A lone phenylalanine, set in a helix beside a pair of glutamates, is the most distinctive residue at this site on the nucleotide triphosphate diphosphatase NUDT15.

Target sequence: MAGNAKRPKVGVGVFIFSPLHPGCVLIGKRKGSDGQGTYGLPGGHLEFGEEWHECAKREIFEETGLTVKNVGFAAVVNSVILKEEYHYITIFMKTEIDTENGIGEPINTEPDKCEGWEWHEWNSKMFPSPLFRPLQDARAQGYNPFET

Starting design, a 67-residue minibinder: MSELEKEILEAKKEARDSKMSLEKAEEMIEVLSPVLEELKKSGGNKIVIIQLEQVLSILRRRIRKHQ

Predicted structure:
Amino acid sequence: MAGNAKRPKVGVGVFIFSPLHPGCVLIGKRKGSDGQGTYGLPGGHLEFGEEWHECAKREIFEETGLTVKNVGFAAVVNSVILKEEYHYITIFMKTEIDTENGIGEPINTEPDKCEGWEWHEWNSKMFPSPLFRPLQDARAQGYNPFET
Amino acid sequence: MSELEKEILEAKKEARDSKMSLEKAEEMIEVLSPVLEELKKSGGNKIVIIQLEQVLSILRRRIRKHQ
């Protein structure tokens, strides 16, 4: 059964916490890419040679301008959508805004890719929907970034 | 919006353009790096500084991908 094998891609998504928005995570409505019209976390592709925490800090800064601290592991999901030729292993990291050494609120610096960043309480029944598939998978499996 | 802010916004669009050549990316880094350094030295607007740093990060990553 040898052939031209497709490989899953690896992405990083980041739960960003803020002392100014307790119980909330930062999400935005995606544009112009996989999951257009769904809500997702800041994040992107893991690059060759890049550690997970490096990817998290890089993507956060590039997409929001935020400086963060205490980057740690949160969860990992395997999301397979064969109809869309989509297969990602998504590594979720968690971190908090370093309001003492940077801006306290995100800037939407990639408006062609995101409609804007919003703070939403994770445990609210009013949490936005629909979610980008990897985030939906983590939430559906019972992951809660505010519990250990 | 200042002329500098307009130039940074345009630079971001160019840096995200998948068709940008490595030569153009290198040229933009050479032009924008001194501007960033001067803004930091003179105490320029923090948001403008962050946006310019973002542009440079994108350009430098494009160059690293082709090494």

All structures and outcomes here are computed, and none has been measured. Each mutant alters the working design, the best binder so far. Initially this is the starting design, which the model cannot place confidently on the target.

## K12N+R61K

The binder's Lys12 in helix 1 and Arg61 in helix 3 have no assignable contacts. Against the working design, K12N+R61K is predicted to be weaker. Its placement is also uncertain, so no structural explanation is available.

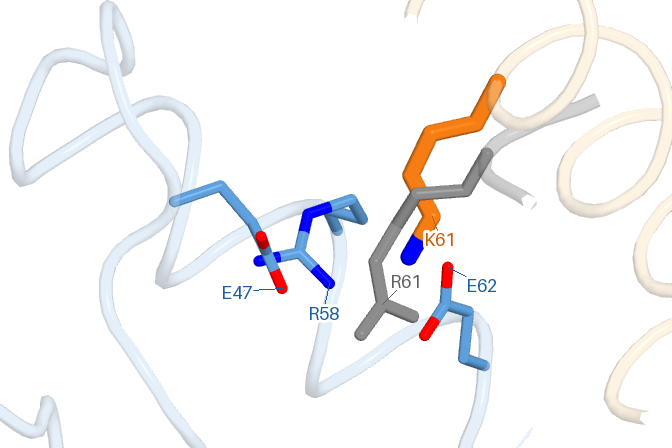
R61K near target Glu47, Arg58 and Glu62, with the old side chain gray, the new one orange and target residues blue. Throughout, dashed lines are the polar contacts of just the one model drawn; the text goes by what most predictions agree on, which may be fewer bonds.

## E53V+Q54Y

Two polar neighbors in binder helix 3, neither with known partners, become valine and tyrosine. The mutations compromise predicted affinity. The added hydrophobic surface yields no reliable pose.

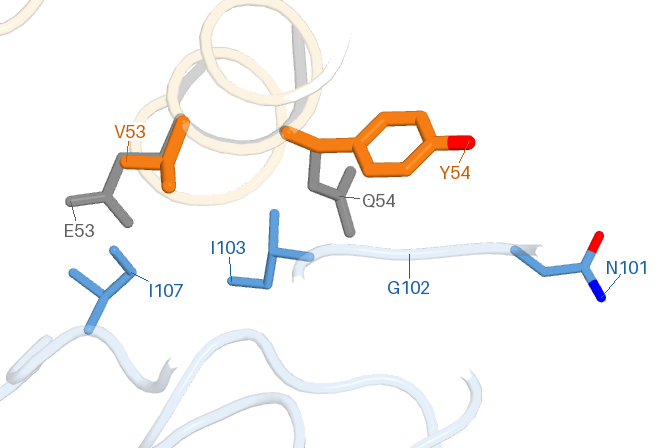
E53V+Q54Y near target Gly102, Ile103 and Ile107, with the old binder overlaid on the new pose.

## R16W+R61L

Hydrophobic residues replace binder Arg16 in helix 1 and Arg61, whose contacts are undefined. Computed affinity goes down. Two positive charges are gone, but without a dependable pose their role is unclear.

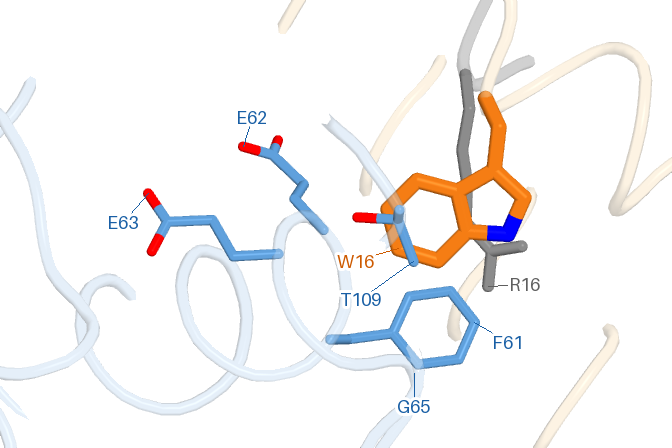
R16W near target Phe61, Glu62 and Thr109, with the old binder overlaid on the new pose.

## R16Q+R61K

The same unplaced arginines become glutamine and lysine. The predicted verdict is an impaired binder. These milder substitutions also leave the binding mode unresolved.

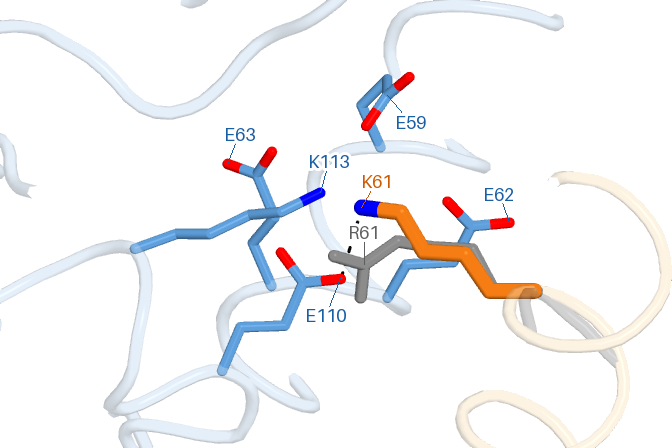
R61K near target Glu62, Glu63 and Glu110, with the old binder overlaid on the new pose.

## K12H+Q51F

Rings replace binder Lys12 and, in helix 3, Gln51, both without established partners. The mutant is modelled as weaker than the working design. No trustworthy contacts emerge to explain why.

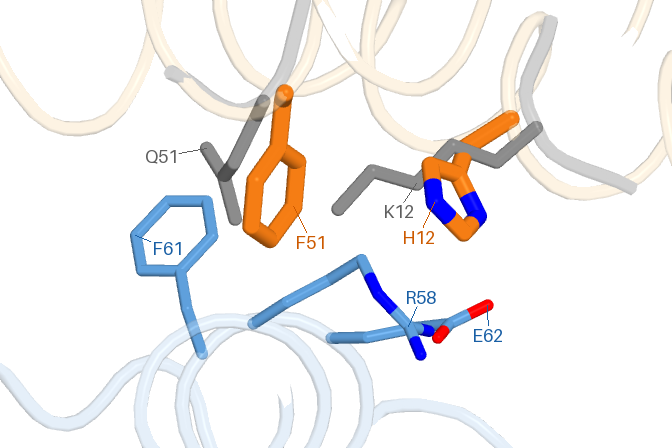
K12H+Q51F near target Arg58, Phe61 and Glu62, with the old binder overlaid on the new pose.

## E7G+Q54I

Binder Glu7 in helix 1 and Gln54 in helix 3 likewise have no defined contacts. E7G+Q54I greatly boosts predicted affinity and becomes the working design.

A confident pose appears, with Ile54 resting against target Phe61, Glu62 and Thr109, while Gly7 makes no lasting contact. A branched aliphatic group plausibly suits the phenyl ring and the glutamate's carbon stem, though neither mutation is tested alone.

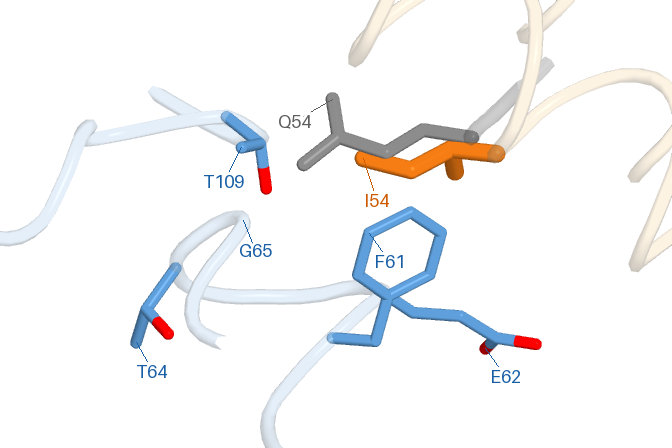
Q54I among target Phe61, Glu62 and Thr109.

## R16L+I50K

Binder Arg16 forms salt bridges with target Glu62 and Glu110, near the like-charged Lys113. Binder Ile50, in helix 3, lies against target Phe61, Gly65, Ile103 and Ile107. With R16L+I50K, computed affinity falls sharply.

The pose becomes uncertain again. Introducing a charge into a hydrophobic patch is a likely cause, and the lost salt bridges may contribute.

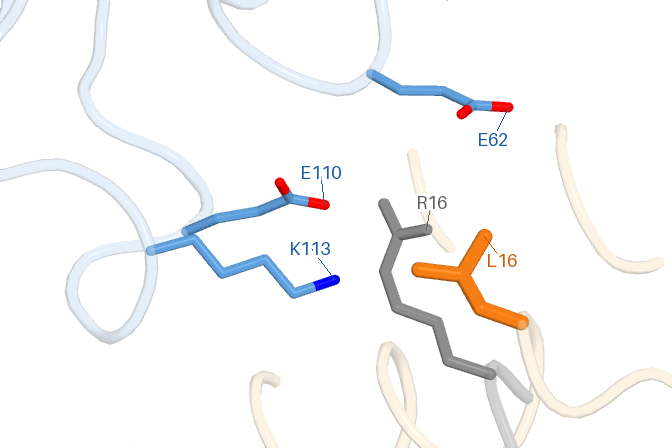
R16L near target Glu62, Glu110 and Lys113.

## K12R+K65I

Binder Lys12 hydrogen-bonds to the backbone of target Thr109, and Lys65, at the end of helix 3, pairs with target Glu47. K12R+K65I is judged an equivalent binder in prediction and is not retained.

Arg12 hydrogen-bonds to target Thr109 and the Glu62 backbone, and forms a salt bridge with Glu110. Ile65 has no steady partner, and binder Arg61 trades target Glu62 for Glu50. Gains and losses may simply cancel.

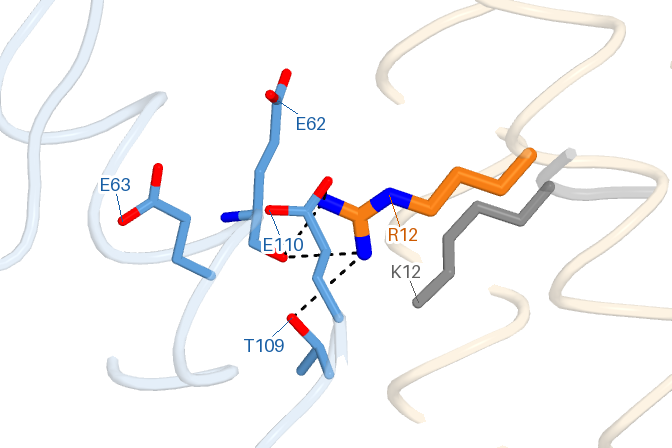
K12R among target Glu62, Thr109 and Glu110.

## R16Y+R61M

Binder Arg16 bridges target Glu62 and Glu110, while Arg61 pairs with Glu62 and leans on the like-charged target Arg58. Relative to the working design, R16Y+R61M is predicted to be much weaker.

The pose shifts, bringing Tyr16 to target Glu47, Arg58 and Glu62, and Met61 to target Glu50. Binder Ile47 and Ile50 lose target Ile107 and Ile103, respectively. Although binder Lys12 gains salt bridges, removing both arginines may unsettle the helices on this acidic surface.

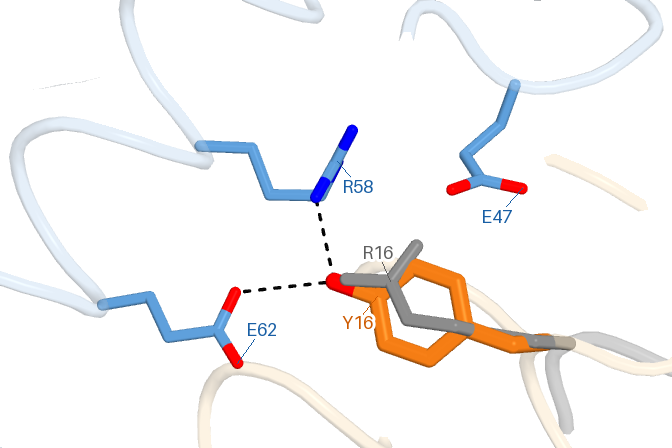
R16Y near target Glu47, Arg58 and Glu62, with the old binder overlaid on the new pose.

## R16K+Q51L

Binder Arg16 again starts between the two target glutamates, and Gln51 rests on target Thr109. The mutations strongly boost predicted affinity, and both enter the working design.

Lys16 keeps only the Glu110 bridge, still near target Lys113, and Leu51 merely grazes target Ile107 and Thr109. These contacts hardly explain the gain. Helix 1 may sit better, since binder Leu9 now meets target Thr109 and Pro111, and Lys12 reaches the Glu62 backbone.

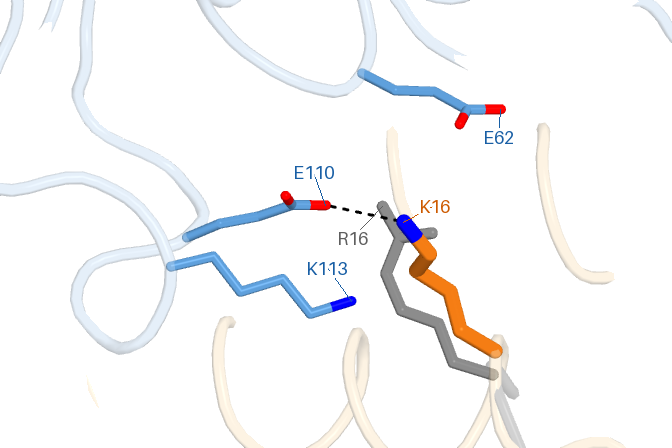
R16K near target Glu62, Glu110 and Lys113.

## L9G+K46F

Binder Leu9 covers target Thr109 and Pro111, and Lys46 in helix 3 touches target Ile103. Computed affinity declines with L9G+K46F.

Phe46 keeps the Ile103 contact, but Gly9 has no stable partner, and binder Lys12 loses its bond to the Thr109 backbone. Glycine probably costs both hydrophobic contact and helix stability, although the phenylalanine cannot be excluded as a cause.

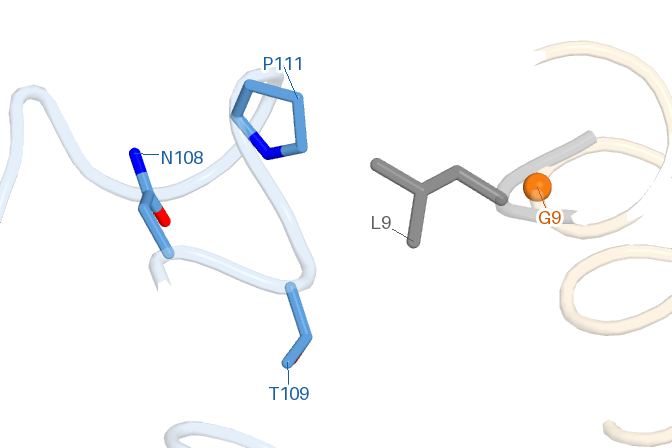
L9G beside target Asn108, Thr109 and Pro111.

## K16R+I58N

Binder Lys16 pairs with target Glu110, and Ile58 in helix 3 lies against target Glu62. The model judges K16R+I58N a severely impaired binder.

Arg16 bridges target Glu110 and Asp112, yet Asn58 scarcely reaches Glu62, and binder Lys12 loses its Thr109 hydrogen bonds. Poorer nonpolar packing at position 58 is a plausible cause, but the arginine, also present in the previous working design, may share responsibility.

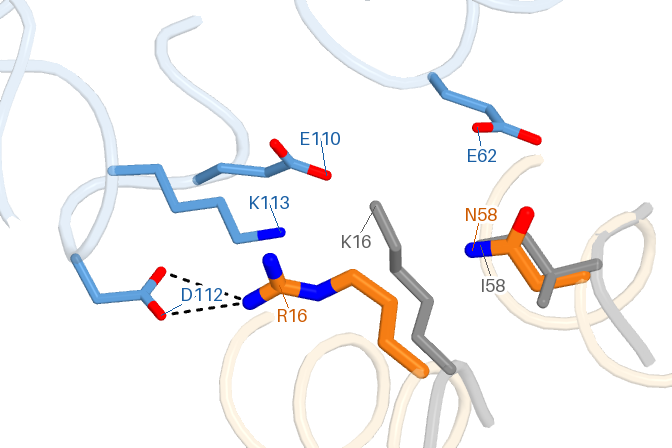
K16R+I58N near target Glu62, Glu110, Asp112 and Lys113.

## L9I+K16T

Binder Leu9 contacts target Thr109 and Pro111, while Lys16 holds Glu110. L9I+K16T is predicted to be roughly equivalent to the working design, which stays unchanged.

Ile9 retains Pro111, Thr16 makes no persistent contact, and binder Lys12 loses hydrogen bonds to target Glu62 and Thr109. Those bonds and the position 16 salt bridge thus seem dispensable here, perhaps because aliphatic packing survives at position 9.

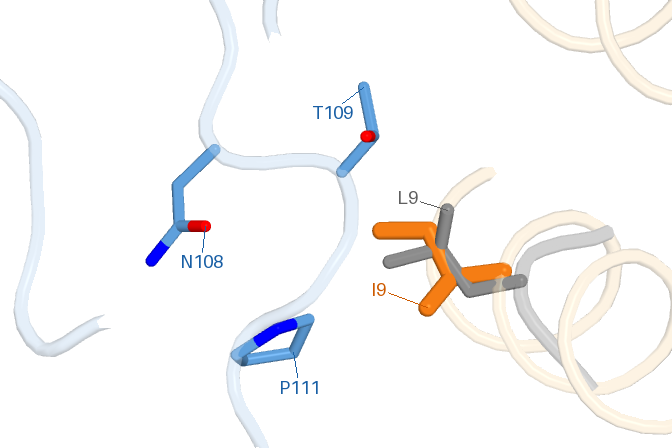
L9I beside target Asn108, Thr109 and Pro111.

## K12N+I54Y

Binder Lys12 hydrogen-bonds to target Glu62 and Thr109 and pairs with Glu110, while Ile54 sits against target Phe61 and Glu62. K12N+I54Y badly compromises predicted affinity.

No confident pose remains. Asparagine lacks lysine's reach and charge, and tyrosine may be too bulky for the space isoleucine fills.

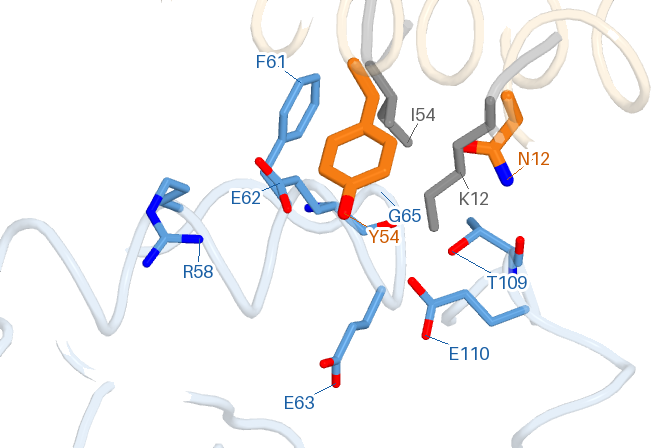
K12N+I54Y near target Phe61, Glu62, Thr109 and Glu110, with the mutant overlaid on the earlier design's pose.

## K12F+K16P

Both binder lysines form salt bridges with target Glu110, and Lys12 also supplies hydrogen bonds. Computed affinity drops steeply with K12F+K16P.

Phe12 touches only target Thr109, and Pro16 has no steady contact. Binder Leu9 leaves target Thr109 and Pro111, and binder Lys13 loses target Asp112. Proline may distort helix 1, compounding the loss of charge.

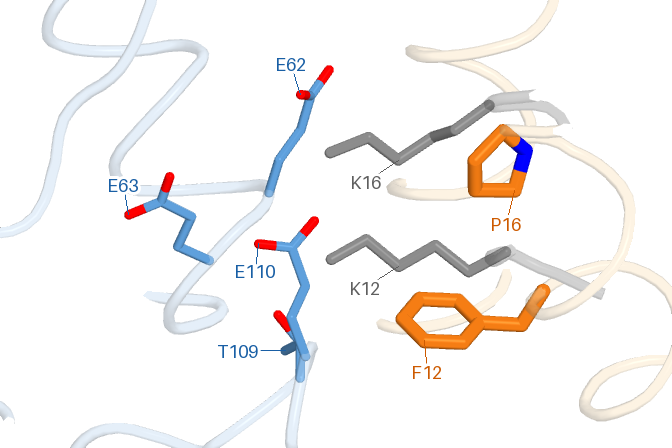
K12F+K16P near target Glu62, Thr109 and Glu110.

## K12N+R61Y

Binder Lys12 links target Glu62, Thr109 and Glu110, while Arg61 rests on target Arg58 and pairs with Glu62. The predicted verdict on K12N+R61Y is a greatly impaired binder.

Asn12 only brushes Thr109, and Tyr61 keeps the Arg58 contact without the salt bridge. Losing two charge pairs probably outweighs any relief of repulsion from Arg58.

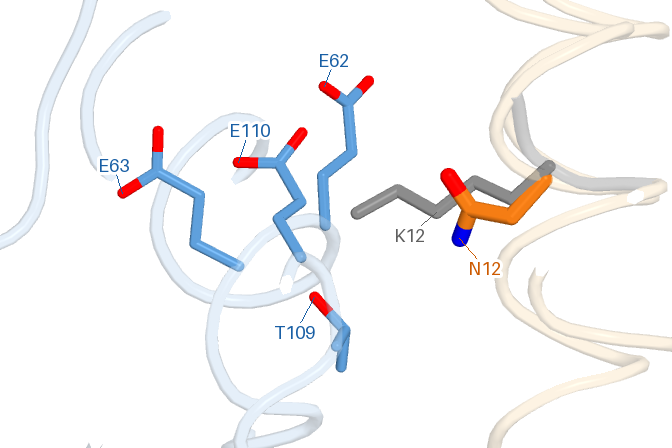
K12N near target Glu62, Thr109 and Glu110.

## What the site favors

The best design carries E7G+R16K+Q51L+Q54I. It has a confidently modelled interface and is predicted to bind far better than the start.

Final sequence: MSELEKGILEAKKEAKDSKMSLEKAEEMIEVLSPVLEELKKSGGNKIVIILLEIVLSILRRRIRKHQ

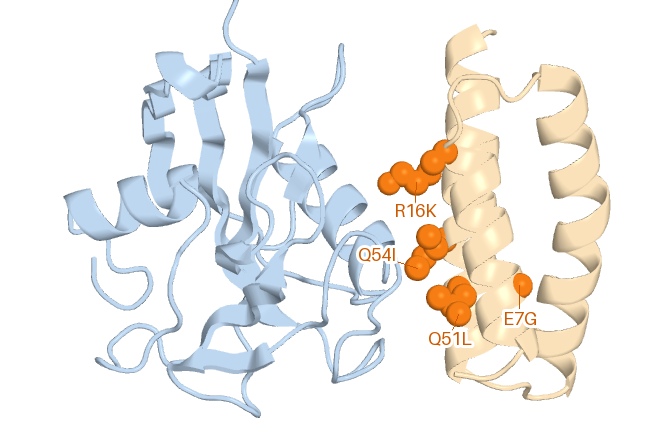
The final complex, with the target pale blue, the binder pale orange and side chains that differ from the start shown as orange spheres.

Because mutations come in pairs, individual preferences remain inferences. In helix 3, the predictions favor aliphatic side chains: binder Ile47 and Ile50 against the target patch of Gly65, Ile103 and Ile107, Ile54 against target Phe61 and Glu62, and Ile58 against Glu62. In helix 1, they favor leucine or isoleucine at position 9, against target Pro111.

Around this packing, the predictions favor long, positively charged side chains facing the target's acidic residues: lysine or arginine at binder position 12 for Glu110, and arginine at 61 near Glu62. Binder Lys13, Lys16 and Lys65 add salt bridges, although the latter two appear replaceable. The predictions argue against a charge at binder position 50, tyrosine at 54, asparagine at 58, glycine at 9, proline at 16, and uncharged replacements at 12 or 61.